Substitutions in a nanobody against a bacterial TIM barrel protein

The target was a bacterial xylose isomerase-like TIM barrel domain-containing protein.

Target sequence: MIMSQIPVGLQMYTVRDVCEKDFVGALKQVAEIGYQGVELAGTYNLPADELRDILADLNLQCAGSHVGYNDLEQTIGYHLALGCPRFGSSSMSPEGLPKDADSMAAAVAYMNQVGQTCAEQGIQIYFHNHAGEFAQIDGEYILDSLYQQTDPQLVLAQIDVFWVQYAGVDPAAYLRKYPNRSPLVHIKDMTPDRDFTEVGNGVLDWDDIFAATTEVNAGWYIIEQDQCHRPSIESAEISFNFFRSRGMA

Starting nanobody, numbered sequentially along the chain: QVQLVESGGGLVQAGGSLRLSCAASGSFSPDDEMGWYRQAPGKQREVVATSILNIPPQYADSVKGRFTISRDNDKNTVDLQMNNLKPEDTADYYCRAQIVGRRGGIDSYWGQGTQVTVSS

A model of the two together, with the target as the first chain:
């Protein structure tokens, strides 16, 4: 069996300033850099079939999409028509971050139910973390309670290595806790003063992180930079070139 | 847009105390991060202390045991209590907020800064 490289995509939030002016133009620039896919952060009023055709013409896969669940049936319908096989959120409950055992159990039940509804129509859901999910309830990280108590076939992971490191947890070790559950991993780098930077320009241990993502069969590397200190397309290209320079793209 | 306004800076003798306060114009969720940073003349900005609600605060090694960050979500404030101040704590102090947006992205905001001078 020939091992495929893990494909590299961009979370489009990185280039939102360009997207706001010309979303299709931003997609073209992302494709020109060499990204194999995108994770959406909004659809900029494009009908699903038009966006699907644009992505196909650019040889970009839709690896995922960050959404809310307020109108789940409409969201499912859009993403089926788009050909995007999964979407996710950073909120595990309409009431916000769990604070006690009862609200944690409610969040688990909610996420299993959303996952079940989506799975019945062929859509995977995933949860993407920030640092706040490393608060503890009864001695367990909220994020651990979520992943350990939900059905791993219904609720998948998008572990964000920046936010794991930000919370004081080892990203590679954390990835290794959940093998075969990460269709997407958020790839973000951190300055010594804990700000955002291009991948390769910060302090994260990429050798260990990439070993861990291989060990756990991660599906996609999704590059993101929440704040860019240069033109956003340039930051996206620098981060992609880190992967290229390592023979990973 | 979130605006952050620092207050409480000033001149203090070594060994003294100051309390910095940062008032924010918006409301925060438990996932949002608030922090204090400082920049001495001619040096790079460095993290001093950070707080995400219900996670133990993190501190720079140089201030551990002397500085305490505290957060009041009802008042939308984050304070830094600075005790046993040293001349090397002299810097501009900045408040930072990292706000989780509805699509899971982060918007970062900085205050204008407040000057702390610690005389020997």
């Amino acid at each position: 069996m020939i091992m495929s490289q893990i494909p590299v995509g961009l979370q489009m939030y990185t280039v939102r300033d360009v997207c706001e002016k010309d979303f299709v133009g931003a997609l073209k620039q992302v494709a020109e850099i060499g990204y194999q896919g995108v994770e959406l952060a909004g659809t900029y009023n494009l009908p699903a079939d038009e966006l699907r055709d644009i992505l196909a013409d650019l040889n970009l896969q839709c690896a995922g999409s960050h959404v809310g669940y307020n109108d789940l049936e409409q969201t499912i319908g859009y993403h089926l028509a788009l050909g995007c096989p999964r979407f996710g959120s950073s909120s595990m409950s309409p009431e916000g971050l769990p604070k006690d055992a009862d609200s944690m159990a409610a969040a688990v039940a909610y996420m299993n139910q959303v996952g079940q509804t989506c799975a019945e129509q062929g859509i995977q859901i995933y949860f993407h973390n920030h640092a706040g999910e490393f608060a503890q309830i009864d001695g367990e990280y909220i994020l651990d309670s979520l992943y350990q108590q939900t059905d791993p076939q219904l609720v998948l992971a998008q572990i964000d290595v920046f936010w794991v490191q930000y919370a004081g947890v080892d990203p590679a070790a954390y990835l290794r806790k959940y093998p075969n559950r990460s269709p997407l991993v958020h790839i973000k780098d951190m300055t010594p003063d804990r700000d955002f930077t291009e991948v390769g320009n910060g302090v994260l241990d990429w050798d260990d992180i990439f070993a861990a993502t291989t060990e756990v069969n991660a599906g996609w590397y999704i590059i993101e930079q929440d704040q860019c200190h240069r033109p956003s397309i340039e930051s996206a290209e620098i981060s992609f070139n880190f992967f290229r320079s390592r023979g990973m793209a | 847009q979130v605006q952050l306004v620092e207050s409480g800076g000033g001149l203090v003798q070594a060994g003294g105390s100051l309390r910095l306060s940062c008032a924010a114009s918006g409301s925060f969720s438990p996932d949002d991060e608030m922090g204090w940073y400082r920049q001495a003349p001619g040096k790079q900005r460095e993290v001093v202390a950070t707080s995400i609600l219900n996670i133990p605060p993190q501190y720079a090694d140089s201030v551990k045991g002397r500085f305490t960050i505290s957060r009041d979500n009802d008042k939308n404030t984050v304070d830094l209590q600075m005790n046993n101040l040293k001349p090397e704590d002299t810097a501009d102090y900045y408040c930072r907020a990292q706000i989780v947006g509805r699509r899971g992205g982060i918007d970062s905001y900085w205050g204008q800064g407040t000057q702390v001078t610690v005389s020997s």

All structures and effects on binding are computed estimates, presumably reasonable but not measured.

1. Computed against the starting nanobody, Q98R was positive for binding. In CDR3, Q98 had hydrogen-bonded to target Y166 and rested against F196. In a shifted pose, arginine instead bonded to the backbone of target R194 and formed a salt bridge with D195, while binder E33 gained one with R194. These pairings probably outweighed repulsion between the two arginines. The variant became the parent for further substitutions.

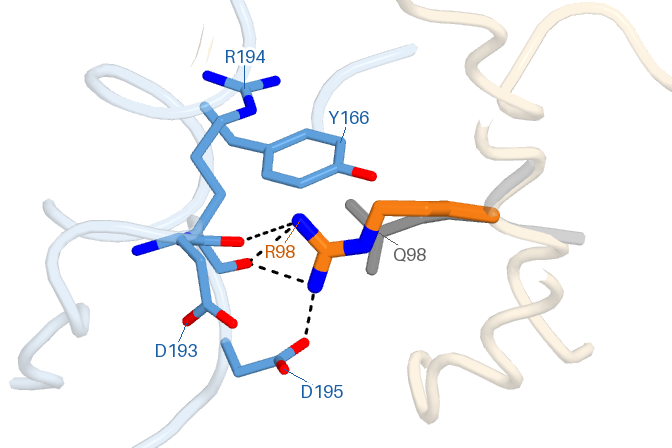
Q98R near target Y166, R194 and D195, with the old binder laid onto the new pose, the old side chain gray, the new one orange and target residues blue. Here and below, any dashes link polar atoms that lie close in one sampled model; some don't hold up in repeat predictions, and the text doesn't count them.

2. The parent was modified through I52L and Q58G, and its predicted affinity fell sharply. In CDR2, I52 had leaned on target Y166, while Q58 had bonded to that residue's backbone and touched target G168. The variant could not be placed reliably. Glycine cannot supply a side-chain hydrogen bond, but leucine's different branching may also have mattered.

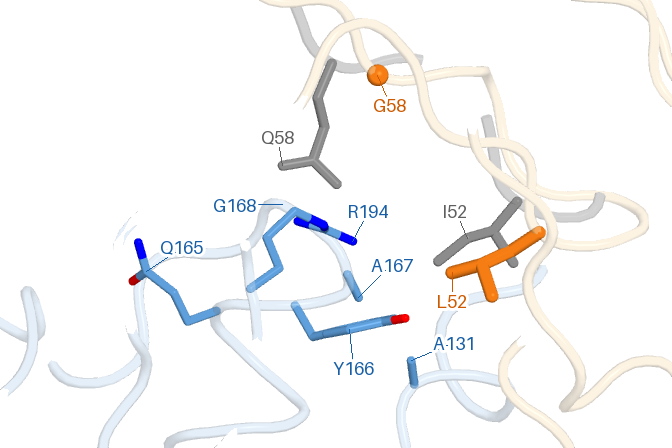
I52L and Q58G beside target Y166, A167 and G168.

3. I55D and G105I, when placed in the parent, shifted modelled binding very unfavorably. I55 in CDR2 had lain against target F134 and A135, and G105 in CDR3 had grazed target F196, D226 and Q227. No dependable pose emerged. A charge on a nonpolar patch or bulk in place of a flexible glycine could each have been responsible.

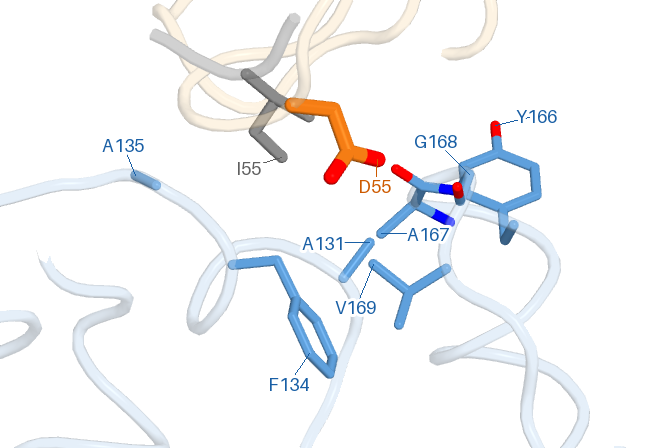
I55D near target F134 and A135, with the variant laid onto the earlier pose.

4. P30G with G105D pushed predicted binding upward, and both were kept. In CDR1, P30 had made no lasting contact, whereas G30 brushed target G132. D105 lightly touched target Y13 and D226, remaining as peripheral as the glycine before it. Such faint contacts did not explain the gain.

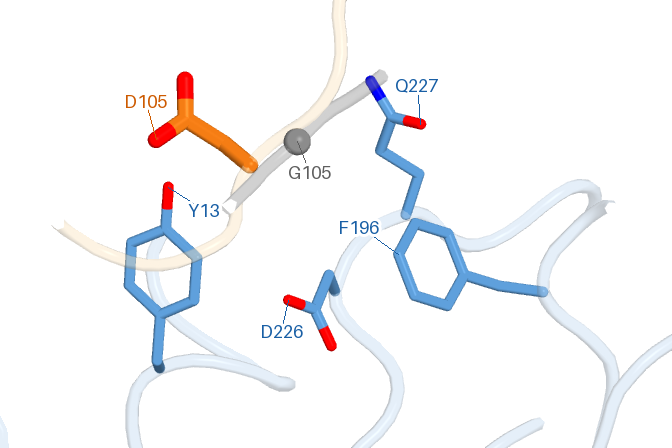
G105D among target Y13, F196, D226 and Q227.

5. Computed against the parent, I55M, R102W and D107S together were strongly negative for binding. I55 had covered target F134 and A135; in CDR3, R102 had only skimmed target S90 and H130, and D107 target Q227. With no trustworthy pose for the variant, the loss could not be assigned to any one substitution.

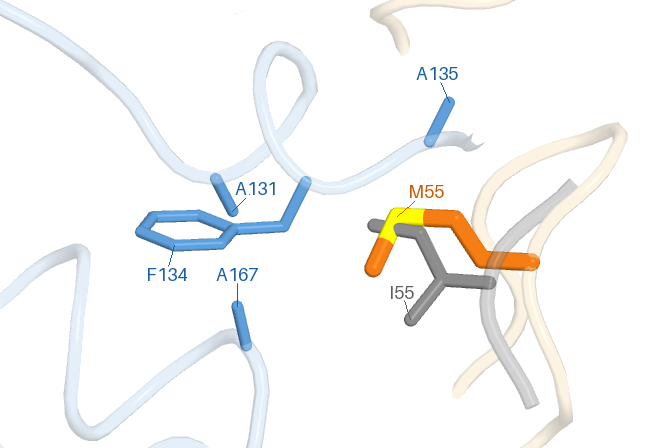
I55M beside target A131, F134, A135 and A167.

6. Through I55L and P57L, the nanobody's expected affinity rose, and this variant became the parent. L55 retained target F134 and A135 and also reached A131 and A167, suggesting that leucine's shape fitted this nonpolar patch more fully. Framework residues Y37 and R45 gained, respectively, a hydrogen bond to target R194 and a salt bridge with target D193, although CDR1 lost some contacts. Position 57 made no persistent contact before or after, but removing its proline may have helped CDR2 settle.

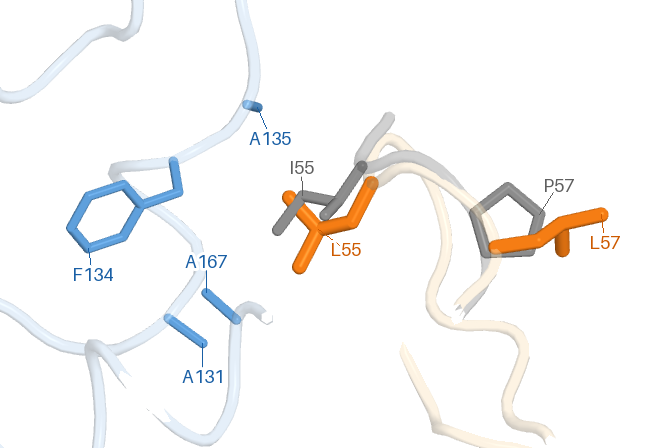
I55L and P57L with target A131, F134, A135 and A167.

7. R103T and G104S, introduced into the parent's CDR3, shifted predicted binding far downward. R103 had rested against target Y13, whereas T103 merely grazed target H130. G104 had made only glancing contacts, and S104 gained a hydrogen bond to target D226. That bond apparently could not repay the loss of arginine's reach, glycine's backbone freedom, or both.

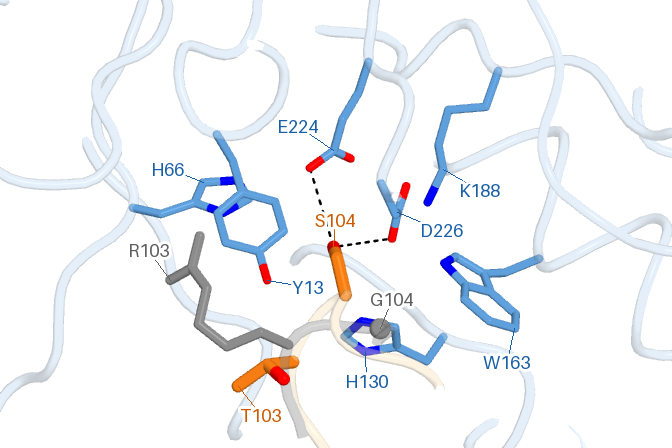
R103T and G104S near target Y13, H130, W163 and D226.

8. R98W pushed modelled binding steeply downward. Tryptophan lay against target Y166 and hydrogen-bonded to it, but gave up arginine's bond to the target R194 backbone. Binder E33 also lost its salt bridge to R194, and binder D105 its hydrogen bond to target Y13. The rigid ring seemed to fit this polar network poorly.

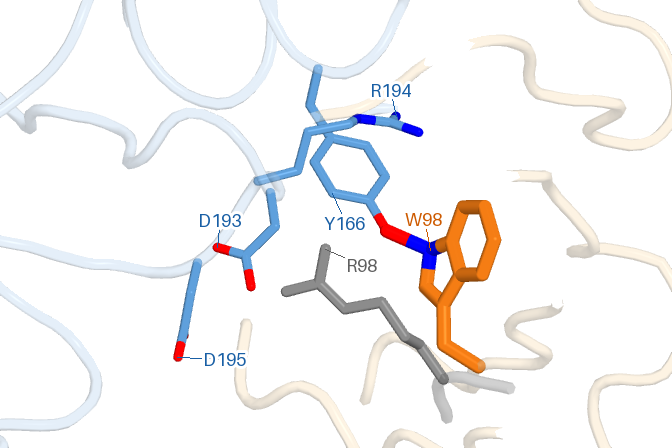
R98W beside target Y166, R194 and D195.

9. Computed against the parent, E33L was strongly negative for binding. This CDR1 glutamate had joined target Y166 by a hydrogen bond and R194 by a salt bridge. Leucine can form neither, and the variant found no reliable pose. As a lone substitution, it pointed to the carboxylate as an anchor of the interface.

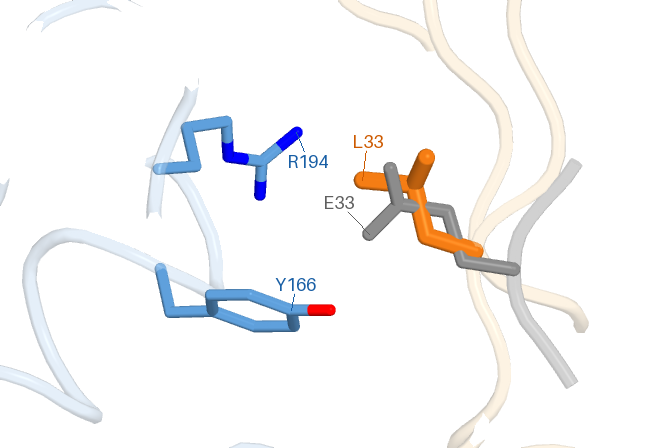
E33L facing target Y166 and R194.

10. The parent was altered through R96Y and G104L, and its predicted affinity dropped greatly. In CDR3, R96 had bonded to the backbone of target D193, while G104 had skirted target H130, W163, F196 and D226. The variant's placement was uncertain. Trial 7 had also replaced G104, hinting that glycine mattered there, but neither trial isolated it.

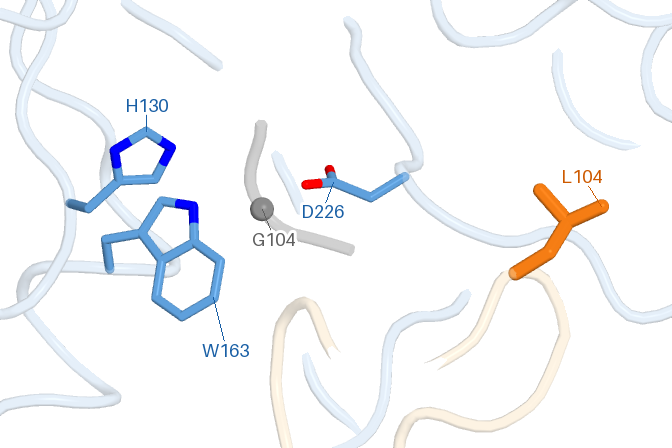
G104L near target H130, W163 and D226, with the variant laid onto the earlier pose.

11. D31I, when placed in the parent, shifted computed binding favorably and was carried forward. Neither side chain at this CDR1 position held a steady contact with the target. Elsewhere, binder T50 and R98 ceased to lean on target R194 and Y166, respectively. The contacts left the improvement unexplained.

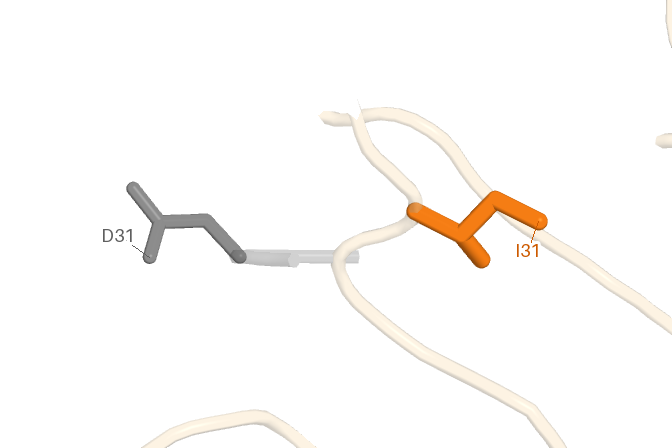
D31I, with the old binder laid onto the new pose and no target residue near enough to draw.

12. R102P moved predicted binding essentially nowhere, and the parent was retained. Neither arginine nor proline engaged the target consistently, so this part of CDR3 appeared to tolerate both a lost charge and a stiffer backbone.

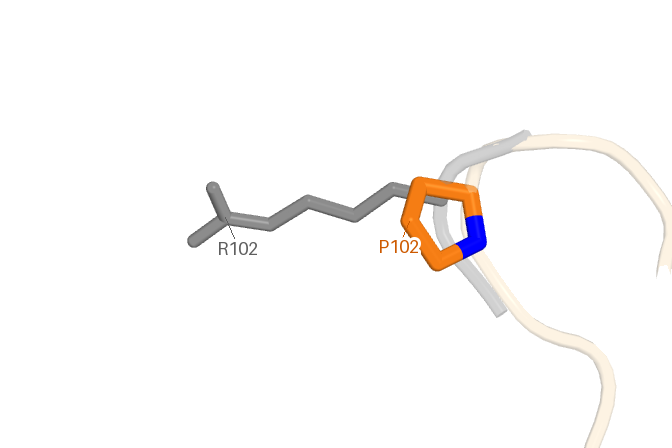
R102P, with no target residue within drawing range.

13. Computed against the parent, E33K with R98N was heavily negative for binding. E33 had paired with target R194, and R98 with target D195. Lysine would face R194 with a like charge, and the short, neutral asparagine cannot form a salt bridge. Either could account for the loss, though no credible pose was available to show it.

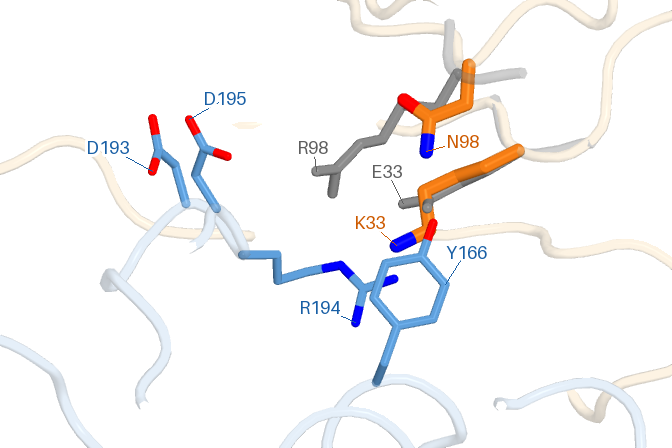
E33K and R98N near target Y166, R194 and D195, with the variant laid onto the earlier pose.

14. Through R98K, expected affinity fell, though less severely than with tryptophan. Lysine preserved the bond to the target R194 backbone but lost the salt bridge with D195, and binder Q58 lost a hydrogen bond to R194. Positive charge alone seemed insufficient; arginine's broad guanidinium group probably spanned the neighboring partners better.

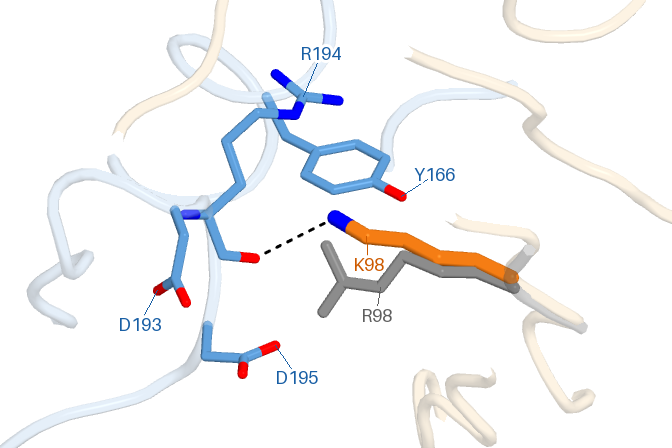
R98K beside target R194 and D195.

15. F28T, E33D and R102P, placed together in the parent, shifted modelled binding favorably, and all were kept. The shorter D33 maintained the hydrogen bond to target Y166 and the salt bridge with R194, consistent with a need for a carboxylate. Position 28 in CDR1 still lacked steady contact, and P102 just brushed target S90 and H130. R102P alone had been neutral, but the contacts did not reveal the source of the gain.

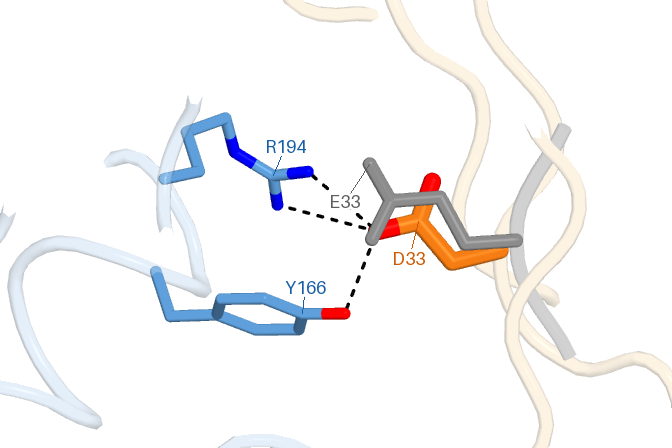
E33D facing target Y166 and R194.

16. S108H pushed predicted binding sharply downward. In CDR3, serine had only grazed target D195, and histidine formed a hydrogen bond to it. However, the pose shifted: binder D32 engaged target Y166 and R194, while binder D33 lost its bond to Y166 and binder Y37 lost contacts with target D193 and R194. The new bond apparently came at the expense of a better arrangement.

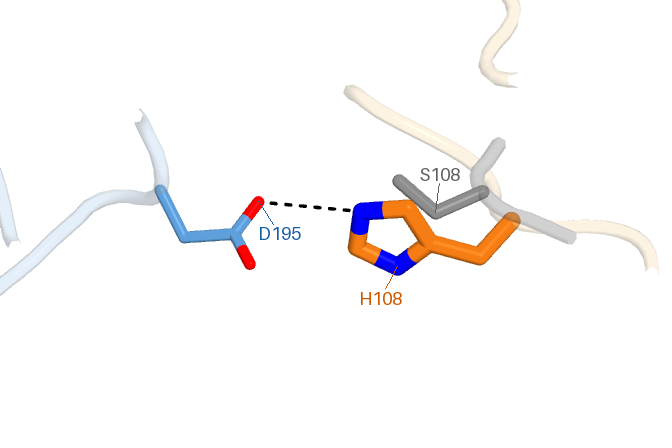
S108H next to target D195.

The best design came from trial 15 and was predicted to bind far better than the starting nanobody. It carried F28T, P30G, D31I, E33D, I55L, P57L, Q98R, R102P and G105D.

Final sequence: QVQLVESGGGLVQAGGSLRLSCAASGSTSGIDDMGWYRQAPGKQREVVATSILNLPLQYADSVKGRFTISRDNDKNTVDLQMNNLKPEDTADYYCRARIVGPRGDIDSYWGQGTQVTVSS

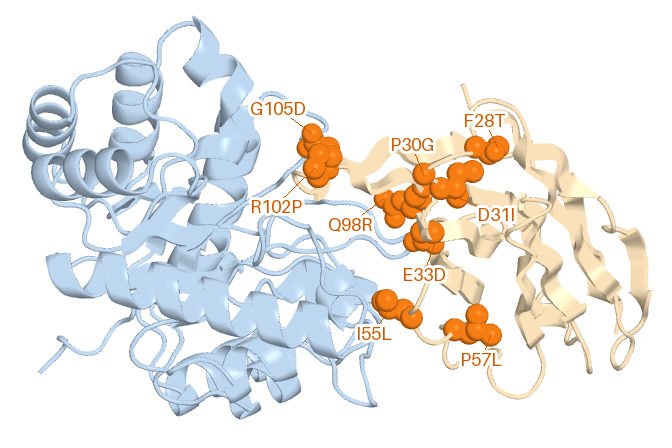
The final complex, with the target pale blue, the binder pale orange and side chains that differ from the start as orange spheres.

The predictions favored a binder organized around target Y166 and the P192 to D195 loop. That meant a carboxylate at binder position 33 for Y166 and R194, and arginine at 98 for D195 and the R194 backbone, supported by binder Y37, R45 and R96. They also favored a branched nonpolar residue at 55, leucine in the best design, against target F134, A135 and A167. Binder I52 and Q58 flanked target Y166, while binder V100 and I106, never varied, covered target W163.

The predictions disfavored removing the acid at 33, replacing arginine at 98 and placing histidine at 108. Combinations that put a charge at 55, removed the Q58 side chain or enlarged G104 also fared poorly. A new hydrogen bond brought no predicted benefit where it accompanied the disruption of position 33's anchoring contacts.